# Side-chain replacements in a minibinder against a Streptomyces carrier domain-containing protein

The binder covers a mostly helical surface on a carrier domain-containing protein from Streptomyces. A strip of leucine, isoleucine and valine side chains runs along this surface, accompanied by several glutamates and, toward one end, an arginine. The binder is a 63-residue miniprotein that lays two helices against it.

Target sequence: MTETSKSTAVDLERLRATIAEVLELDLDELTDDARFVEDLGVDSLIGLELQITLEVRYGVSLTEDDLRRATSLRTAHALLTAMLAERSYPAAKRTP

Starting binder sequence: SPENEARAESLLQQTLATIDRVWYYMATGAASSAEPMRLLDRIHSLKLEHAAVIAEMQREAAQ

This is the structural model for those sequences.
Amino acid sequence: MTETSKSTAVDLERLRATIAEVLELDLDELTDDARFVEDLGVDSLIGLELQITLEVRYGVSLTEDDLRRATSLRTAHALLTAMLAERSYPAAKRTP
Amino acid sequence: SPENEARAESLLQQTLATIDRVWYYMATGAASSAEPMRLLDRIHSLKLEHAAVIAEMQREAAQ
């Protein structure tokens, strides 16, 4: 492992692969700004699968507001990056 | 067909139940870390089966 100041950052290309796998899309179809519902045809069942996949793989809990904001790869990446940054501070404060 | 409608409904209910099981494990921390990942594979499989039944029903309606 190389040390970097962004080791907690979500890797965009890994996230692209994860989402494309769930949606059964080629990587070139899943562009940064393609909208899941409007452009890629994600329906409610596929959306639930995507939600739970991200929750398990990233160890997060997504609200309905989060899902409304995560309309594309770019916005999902920003959301997860912010959530994982928040997660790291509880580990530093866990010693009661 | 009535058979395909029943199959689609059964697959939908199984998918939702499996999703609920994953959420249970995530909320409680009761299972090994491998179980939620295994259930994700199950969810994906069920979704594909459900989609295939829906596509068959759409072809039936078009005839």

All structures and binding outcomes described here come from computation, and none from experiment. Each variant carries one replacement in the binder and is compared with the working design, the best-ranked sequence up to that point, which is initially the starting binder.

## p.His44Lys

With p.His44Lys, computed binding goes down. Binder His44, in helix 2, rests against target Val22 and forms hydrogen bonds with target Glu24 and Glu49. Lysine might seem suited to these acidic neighbours, but the variant has no reliably predicted binding geometry, so its contacts are unknown. A flexible chain ending in an amine probably cannot reproduce the arrangement of hydrogen bonds that the histidine ring offers. His44 stays.

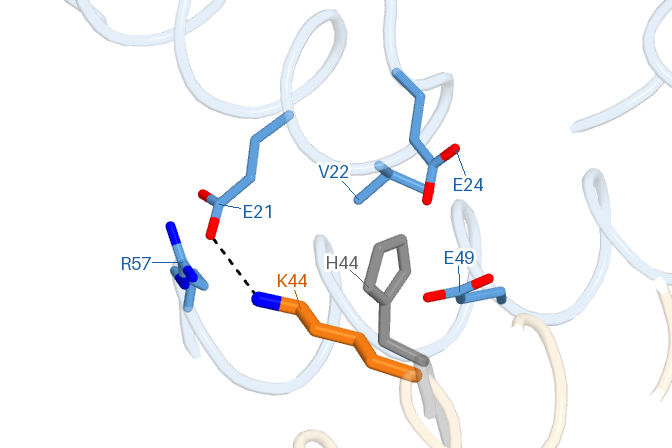
Binder p.His44Lys near target Glu21, Val22, Glu24, Glu49 and Arg57, with the old side chain in gray, the new one in orange and target residues in blue. Here and below, any dashes link polar atoms that lie close in one sampled model; only those that persist from model to model count as bonds in the text.

## p.His44Phe

The replacement p.His44Phe is predicted to be harmful and is not kept. Phenylalanine preserves a flat ring but lacks the nitrogens through which histidine bonds to target Glu24 and Glu49. The variant cannot be placed on the target with confidence. A reasonable inference is that ring shape alone is insufficient beside these carboxylates.

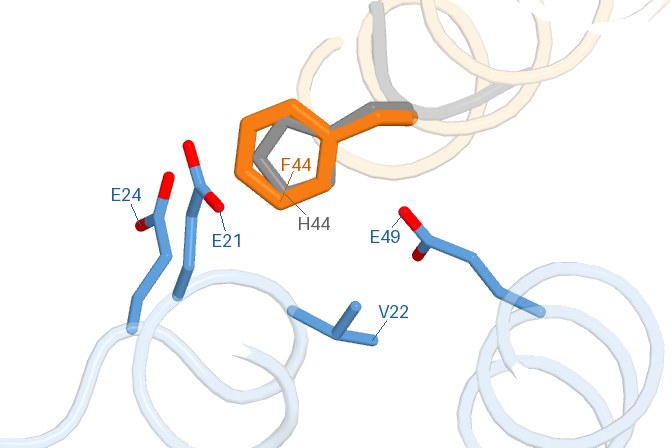
Binder p.His44Phe, superimposed on the earlier design's pose, with target Glu21, Val22, Glu24 and Glu49.

## p.Lys47Ala

The modelled interaction gets much weaker with p.Lys47Ala. Binder Lys47, about a turn along helix 2 from His44, forms a salt bridge with target Glu49, donates a hydrogen bond to the backbone of target Val22 and lies against target Ile46. No dependable complex emerges for the variant, but alanine has neither the reach nor the charge for this role, which likely accounts for the loss. The working design is unchanged.

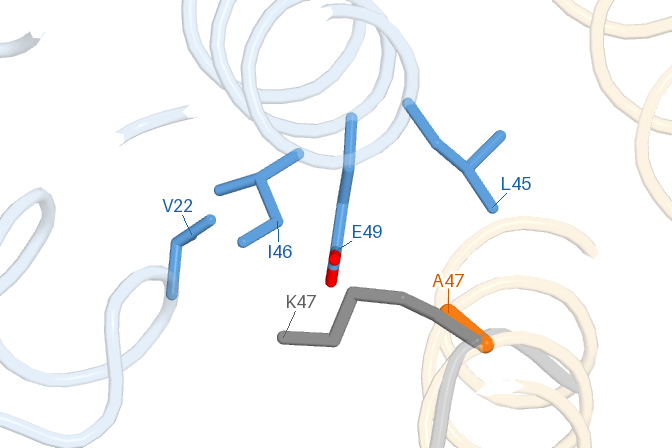
Binder p.Lys47Ala, overlaid on the earlier design's pose, with target Val22, Leu45, Ile46 and Glu49.

## p.Val22Trp

Computed binding goes down with p.Val22Trp, so valine is retained. The binder's Val22 sits in helix 1 and makes a nonpolar contact with target Ile52. Tryptophan offers more hydrophobic surface, but where it would settle is uncertain. Its large indole ring may be too bulky for a space that valine already serves.

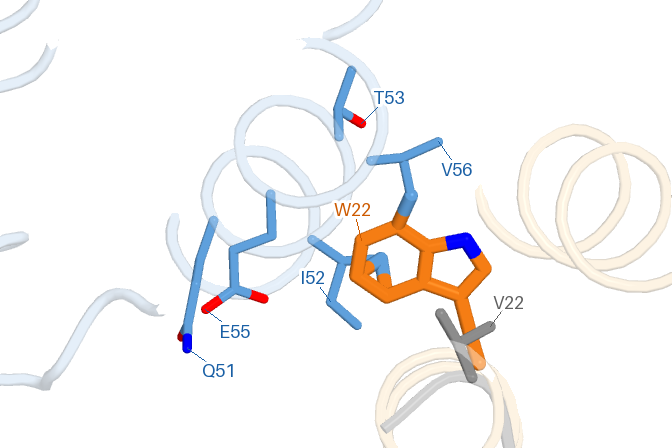
Binder p.Val22Trp with target Gln51, Ile52, Thr53, Glu55 and Val56.

## p.Ile19Leu

The replacement p.Ile19Leu is predicted to be harmful. Binder Ile19, in helix 1, leans on target Leu48, whereas the leucine variant yields no trustworthy contacts to compare. The two side chains match in size and are both hydrophobic, which suggests that the position of the branch matters to the fit. Isoleucine remains.

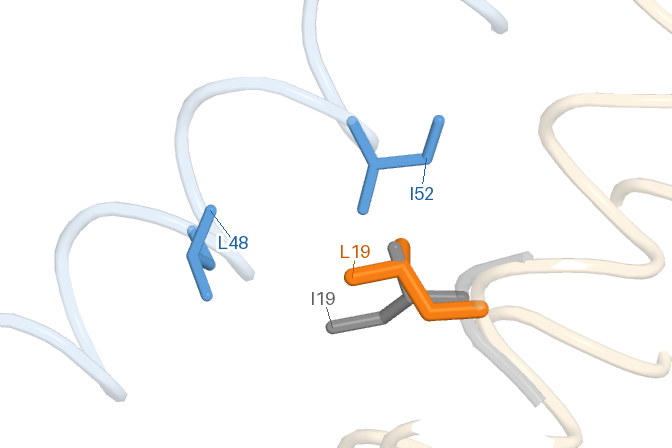
Binder p.Ile19Leu, placed on the earlier design's pose, beside target Leu48 and Ile52.

## p.Leu40Pro

With p.Leu40Pro, computed binding goes down sharply, and the variant is set aside. Binder Leu40 lies within helix 2 and nestles against target Ile52, Thr53 and Val56. Proline is shorter and lacks the backbone amide hydrogen that helps hold a helix together. The variant's binding mode is unresolved, and both lost packing and a distorted helix are plausible causes.

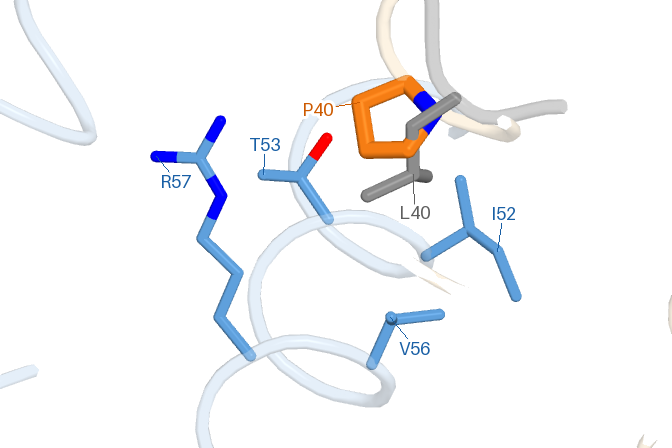
Binder p.Leu40Pro, superimposed on the earlier design's pose, with target Ile52, Thr53, Val56 and Arg57.

## p.Met26Leu

The replacement p.Met26Leu is predicted to be harmless, ranking about level with the working design. Binder Met26, in helix 1, touches target Val56. Leucine keeps that contact and also reaches target Glu55, without an evident benefit. Either medium-sized nonpolar side chain appears adequate here, and the working design keeps methionine.

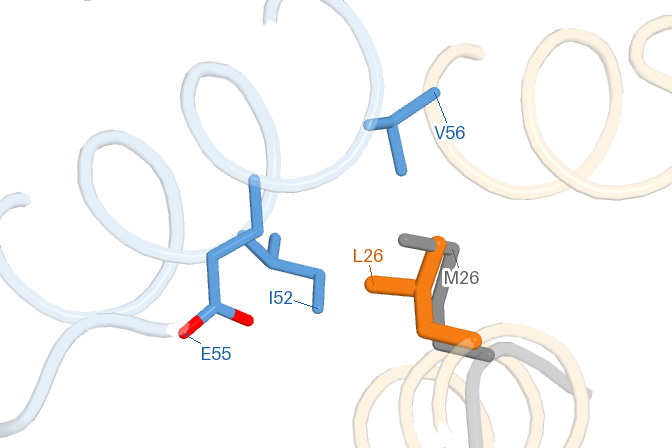
Binder p.Met26Leu beside target Ile52, Glu55 and Val56.

## p.Met37Glu

Computed binding goes up with p.Met37Glu, which enters the working design. Binder Met37, in helix 2, lies against target Val56 and Arg57. Glutamate gives up that packing and forms a salt bridge with Arg57, while binder Met26 gains a contact with target Glu55. Pairing with the arginine's positive charge seems to be worth more than a nonpolar contact at this end of the strip, although the adjustment at Met26 may contribute.

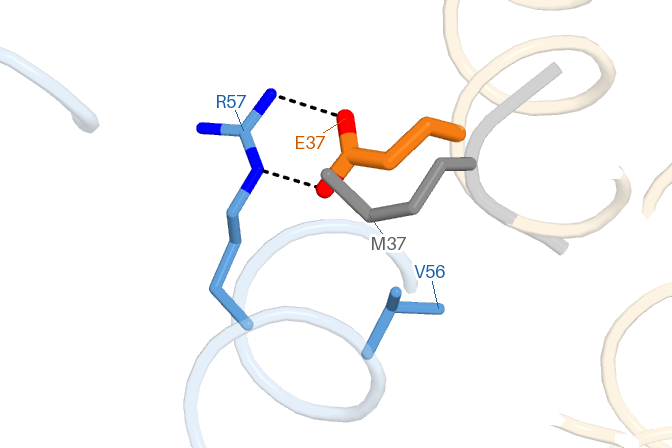
Binder p.Met37Glu with target Val56 and Arg57.

## p.His44Asn

The modelled interaction gets far weaker with p.His44Asn, and histidine is retained. Asparagine can form hydrogen bonds, but it is smaller than histidine and may be unable to span target Glu24 and Glu49 while covering target Val22. The prediction gives no firm placement with which to check this. Polarity alone does not seem to satisfy the position.

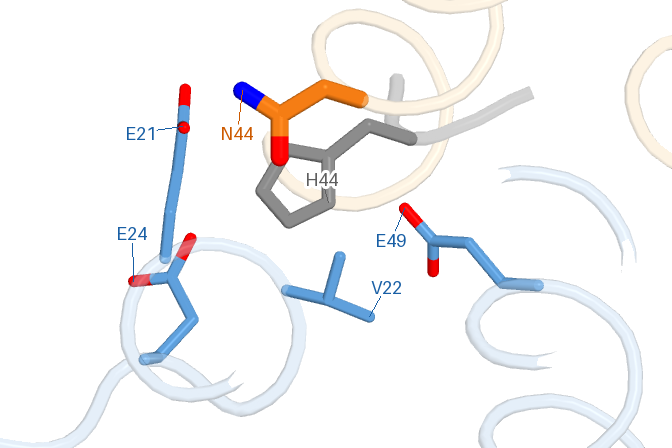
Binder p.His44Asn among target Glu21, Val22, Glu24 and Glu49.

## p.Pro36Ile

The replacement p.Pro36Ile is predicted to be helpful. In the working design, binder Pro36, early in helix 2, only grazes target Val56, whereas isoleucine sits firmly against it. The larger hydrophobic side chain probably fills space that proline leaves open, and removing proline's backbone constraint could also play a part. Ile36 is carried forward with Glu37.

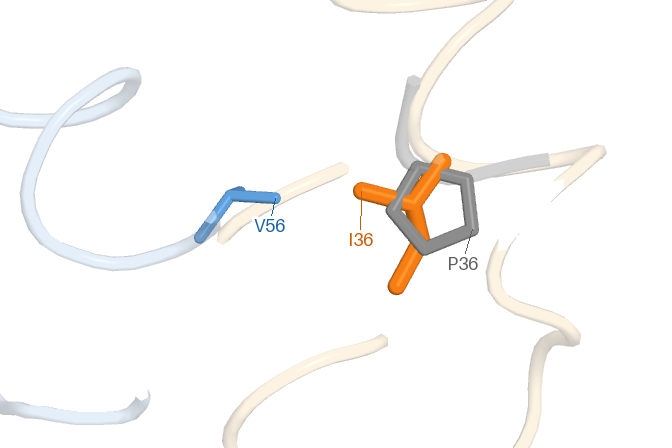
Binder p.Pro36Ile next to target Val56.

## p.Leu40Phe

For p.Leu40Phe, computed binding goes down steeply. Leucine's contacts with target Ile52, Thr53 and Val56 give way to a complex too uncertain to interpret. Phenylalanine is also hydrophobic, but its broad, rigid ring may crowd the target helix. Taken with the proline variant, this suggests that binder position 40 needs a particular shape as well as nonpolar character. Leu40 stays.

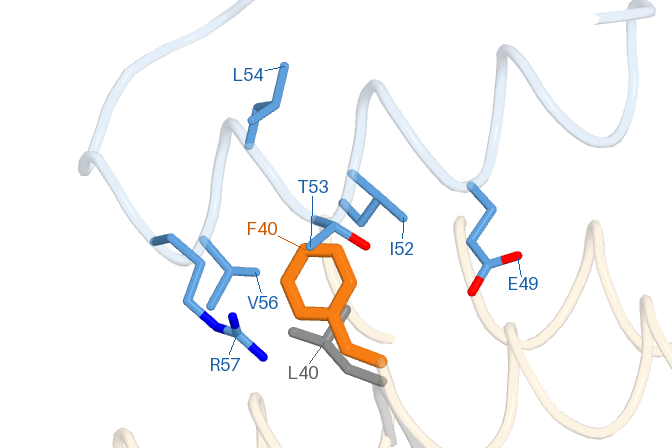
Binder p.Leu40Phe, overlaid on the earlier design's pose, with target Glu49, Ile52, Thr53, Leu54, Val56 and Arg57.

## p.Met26Tyr

The replacement p.Met26Tyr is predicted to be very harmful and is dropped. Binder Met26 now contacts target Glu55 and Val56, and no convincing arrangement is found for the tyrosine variant. Since leucine is tolerated here, the likely difficulty is tyrosine's rigid bulk or polar hydroxyl, rather than a specific need for methionine.

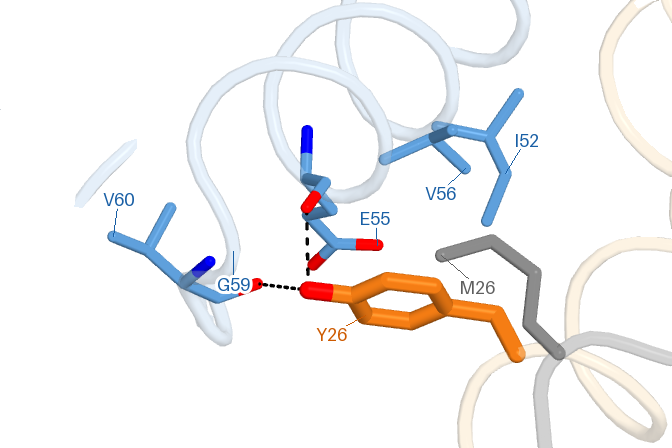
Binder p.Met26Tyr with target Ile52, Glu55, Val56, Gly59 and Val60.

## p.His44Ile

With p.His44Ile, the modelled interaction gets much weaker, leaving the working design as it is. Isoleucine's side chain cannot form histidine's hydrogen bonds to target Glu24 and Glu49, and the variant's position on the target is uncertain. As with lysine, phenylalanine and asparagine, the loss is consistent with a site that needs histidine's combination of shape and hydrogen bonding.

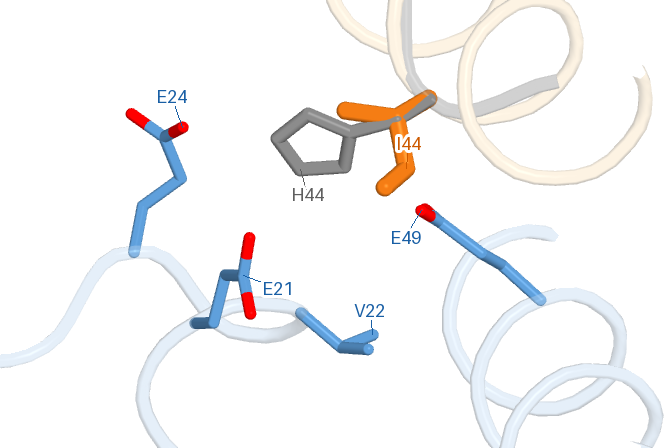
Binder p.His44Ile, placed on the earlier design's pose, with target Glu21, Val22, Glu24 and Glu49.

## p.Ile43Asn

Computed binding goes down by a wide margin with p.Ile43Asn. Binder Ile43, in helix 2, rests on target Glu49, while asparagine's contacts cannot be assigned reliably. A glutamate has a nonpolar stem as well as a charged tip, and isoleucine may cover that stem while binder His44 and Lys47 engage the tip. Asparagine would do this poorly and is also less favourable in a helix. Ile43 is kept.

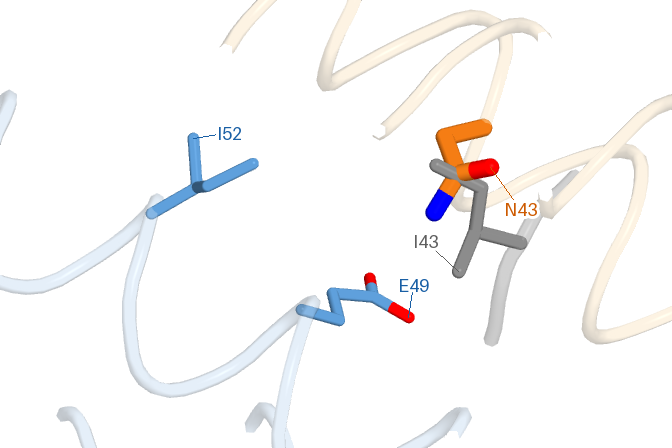
Binder p.Ile43Asn beside target Glu49 and Ile52.

## p.Leu12Met

Computed binding is essentially unchanged by p.Leu12Met. Both leucine and methionine at this helix 1 position meet target Leu45, so the contact appears to accept either nonpolar shape. With no predicted gain from the replacement, the working design retains Leu12.

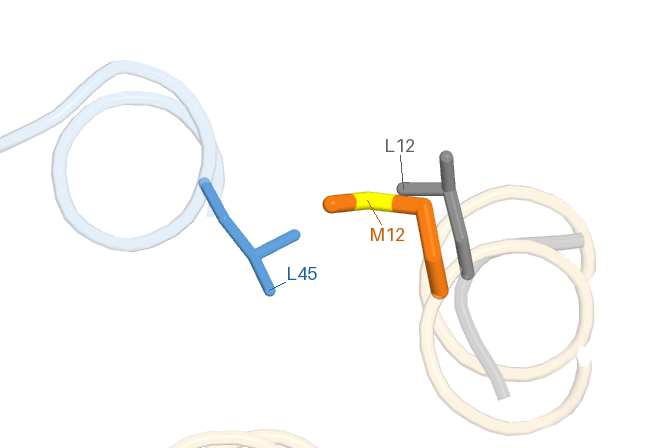
Binder p.Leu12Met next to target Leu45.

## p.Lys47Arg

The modelled interaction gets stronger with p.Lys47Arg, and the replacement is adopted. Like lysine in the working design, arginine forms a salt bridge with target Glu49, bonds to the backbone of target Val22 and lies along target Leu45 and Ile46. The partners are the same, so the contacts alone do not explain the gain. Arginine's flat guanidinium group may offer better hydrogen-bond geometry while preserving the length and charge that alanine lacks.

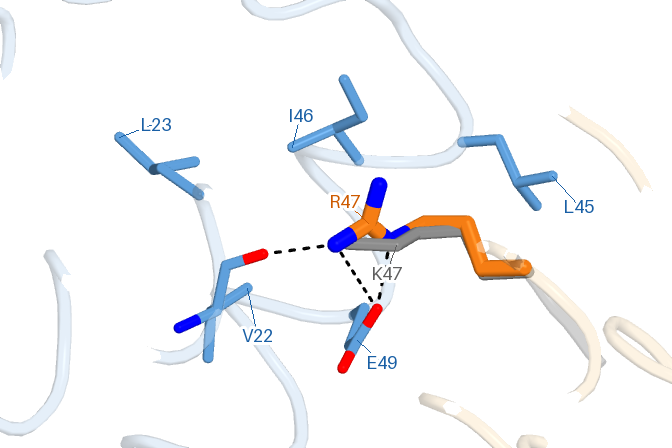
Binder p.Lys47Arg with target Val22, Leu23, Leu45, Ile46 and Glu49.

## The design with p.Pro36Ile, p.Met37Glu and p.Lys47Arg

The best-ranked design of the series combines these three replacements, all in helix 2. Its computed binding is far stronger than that of the starting binder, and its interface is predicted with confidence.

Final binder sequence: SPENEARAESLLQQTLATIDRVWYYMATGAASSAEIERLLDRIHSLRLEHAAVIAEMQREAAQ

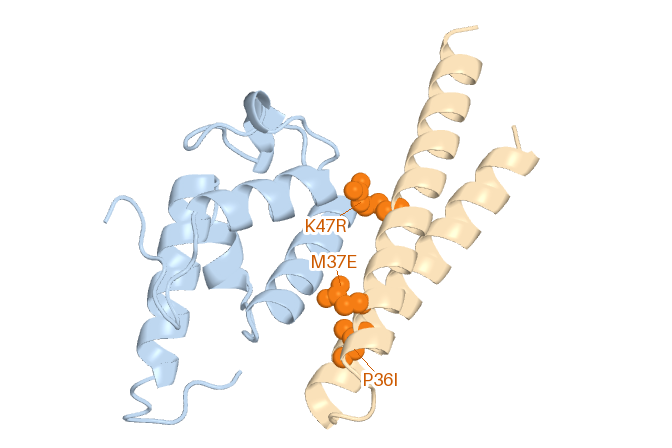
The whole final complex, with the target in pale blue, the binder in pale orange and the changed side chains Ile36, Glu37 and Arg47 as orange spheres.

## What the predictions favour against this target

Around target Val22, Glu24 and Glu49, the predictions favour histidine at binder position 44 and a long, positively charged side chain at 47, with arginine ahead of lysine. Beside them, hydrophobic isoleucine is preferred to asparagine at 43. At the other end of the site, glutamate at binder position 37 complements target Arg57.

Along the nonpolar strip formed by target Leu45, Leu48, Ile52 and Val56, the predictions favour moderately sized hydrophobic side chains on the binder: leucine or methionine at 12 and 26, isoleucine at 19 and 36, valine at 22 and leucine at 40. Binder Trp23 also contacts target Ile52 and forms a hydrogen bond with target Glu55, but no variant tests its importance, or that of binder Thr15, Leu48 and His50.

The predictions argue against aromatic bulk at binder positions 22, 26 and 40, proline at 40, shortening residue 47 to alanine, and exchanging His44 for a residue that mimics only part of its chemistry. Even leucine for isoleucine at 19 lowers computed binding, so this surface appears to reward a close match of shape as well as chemistry.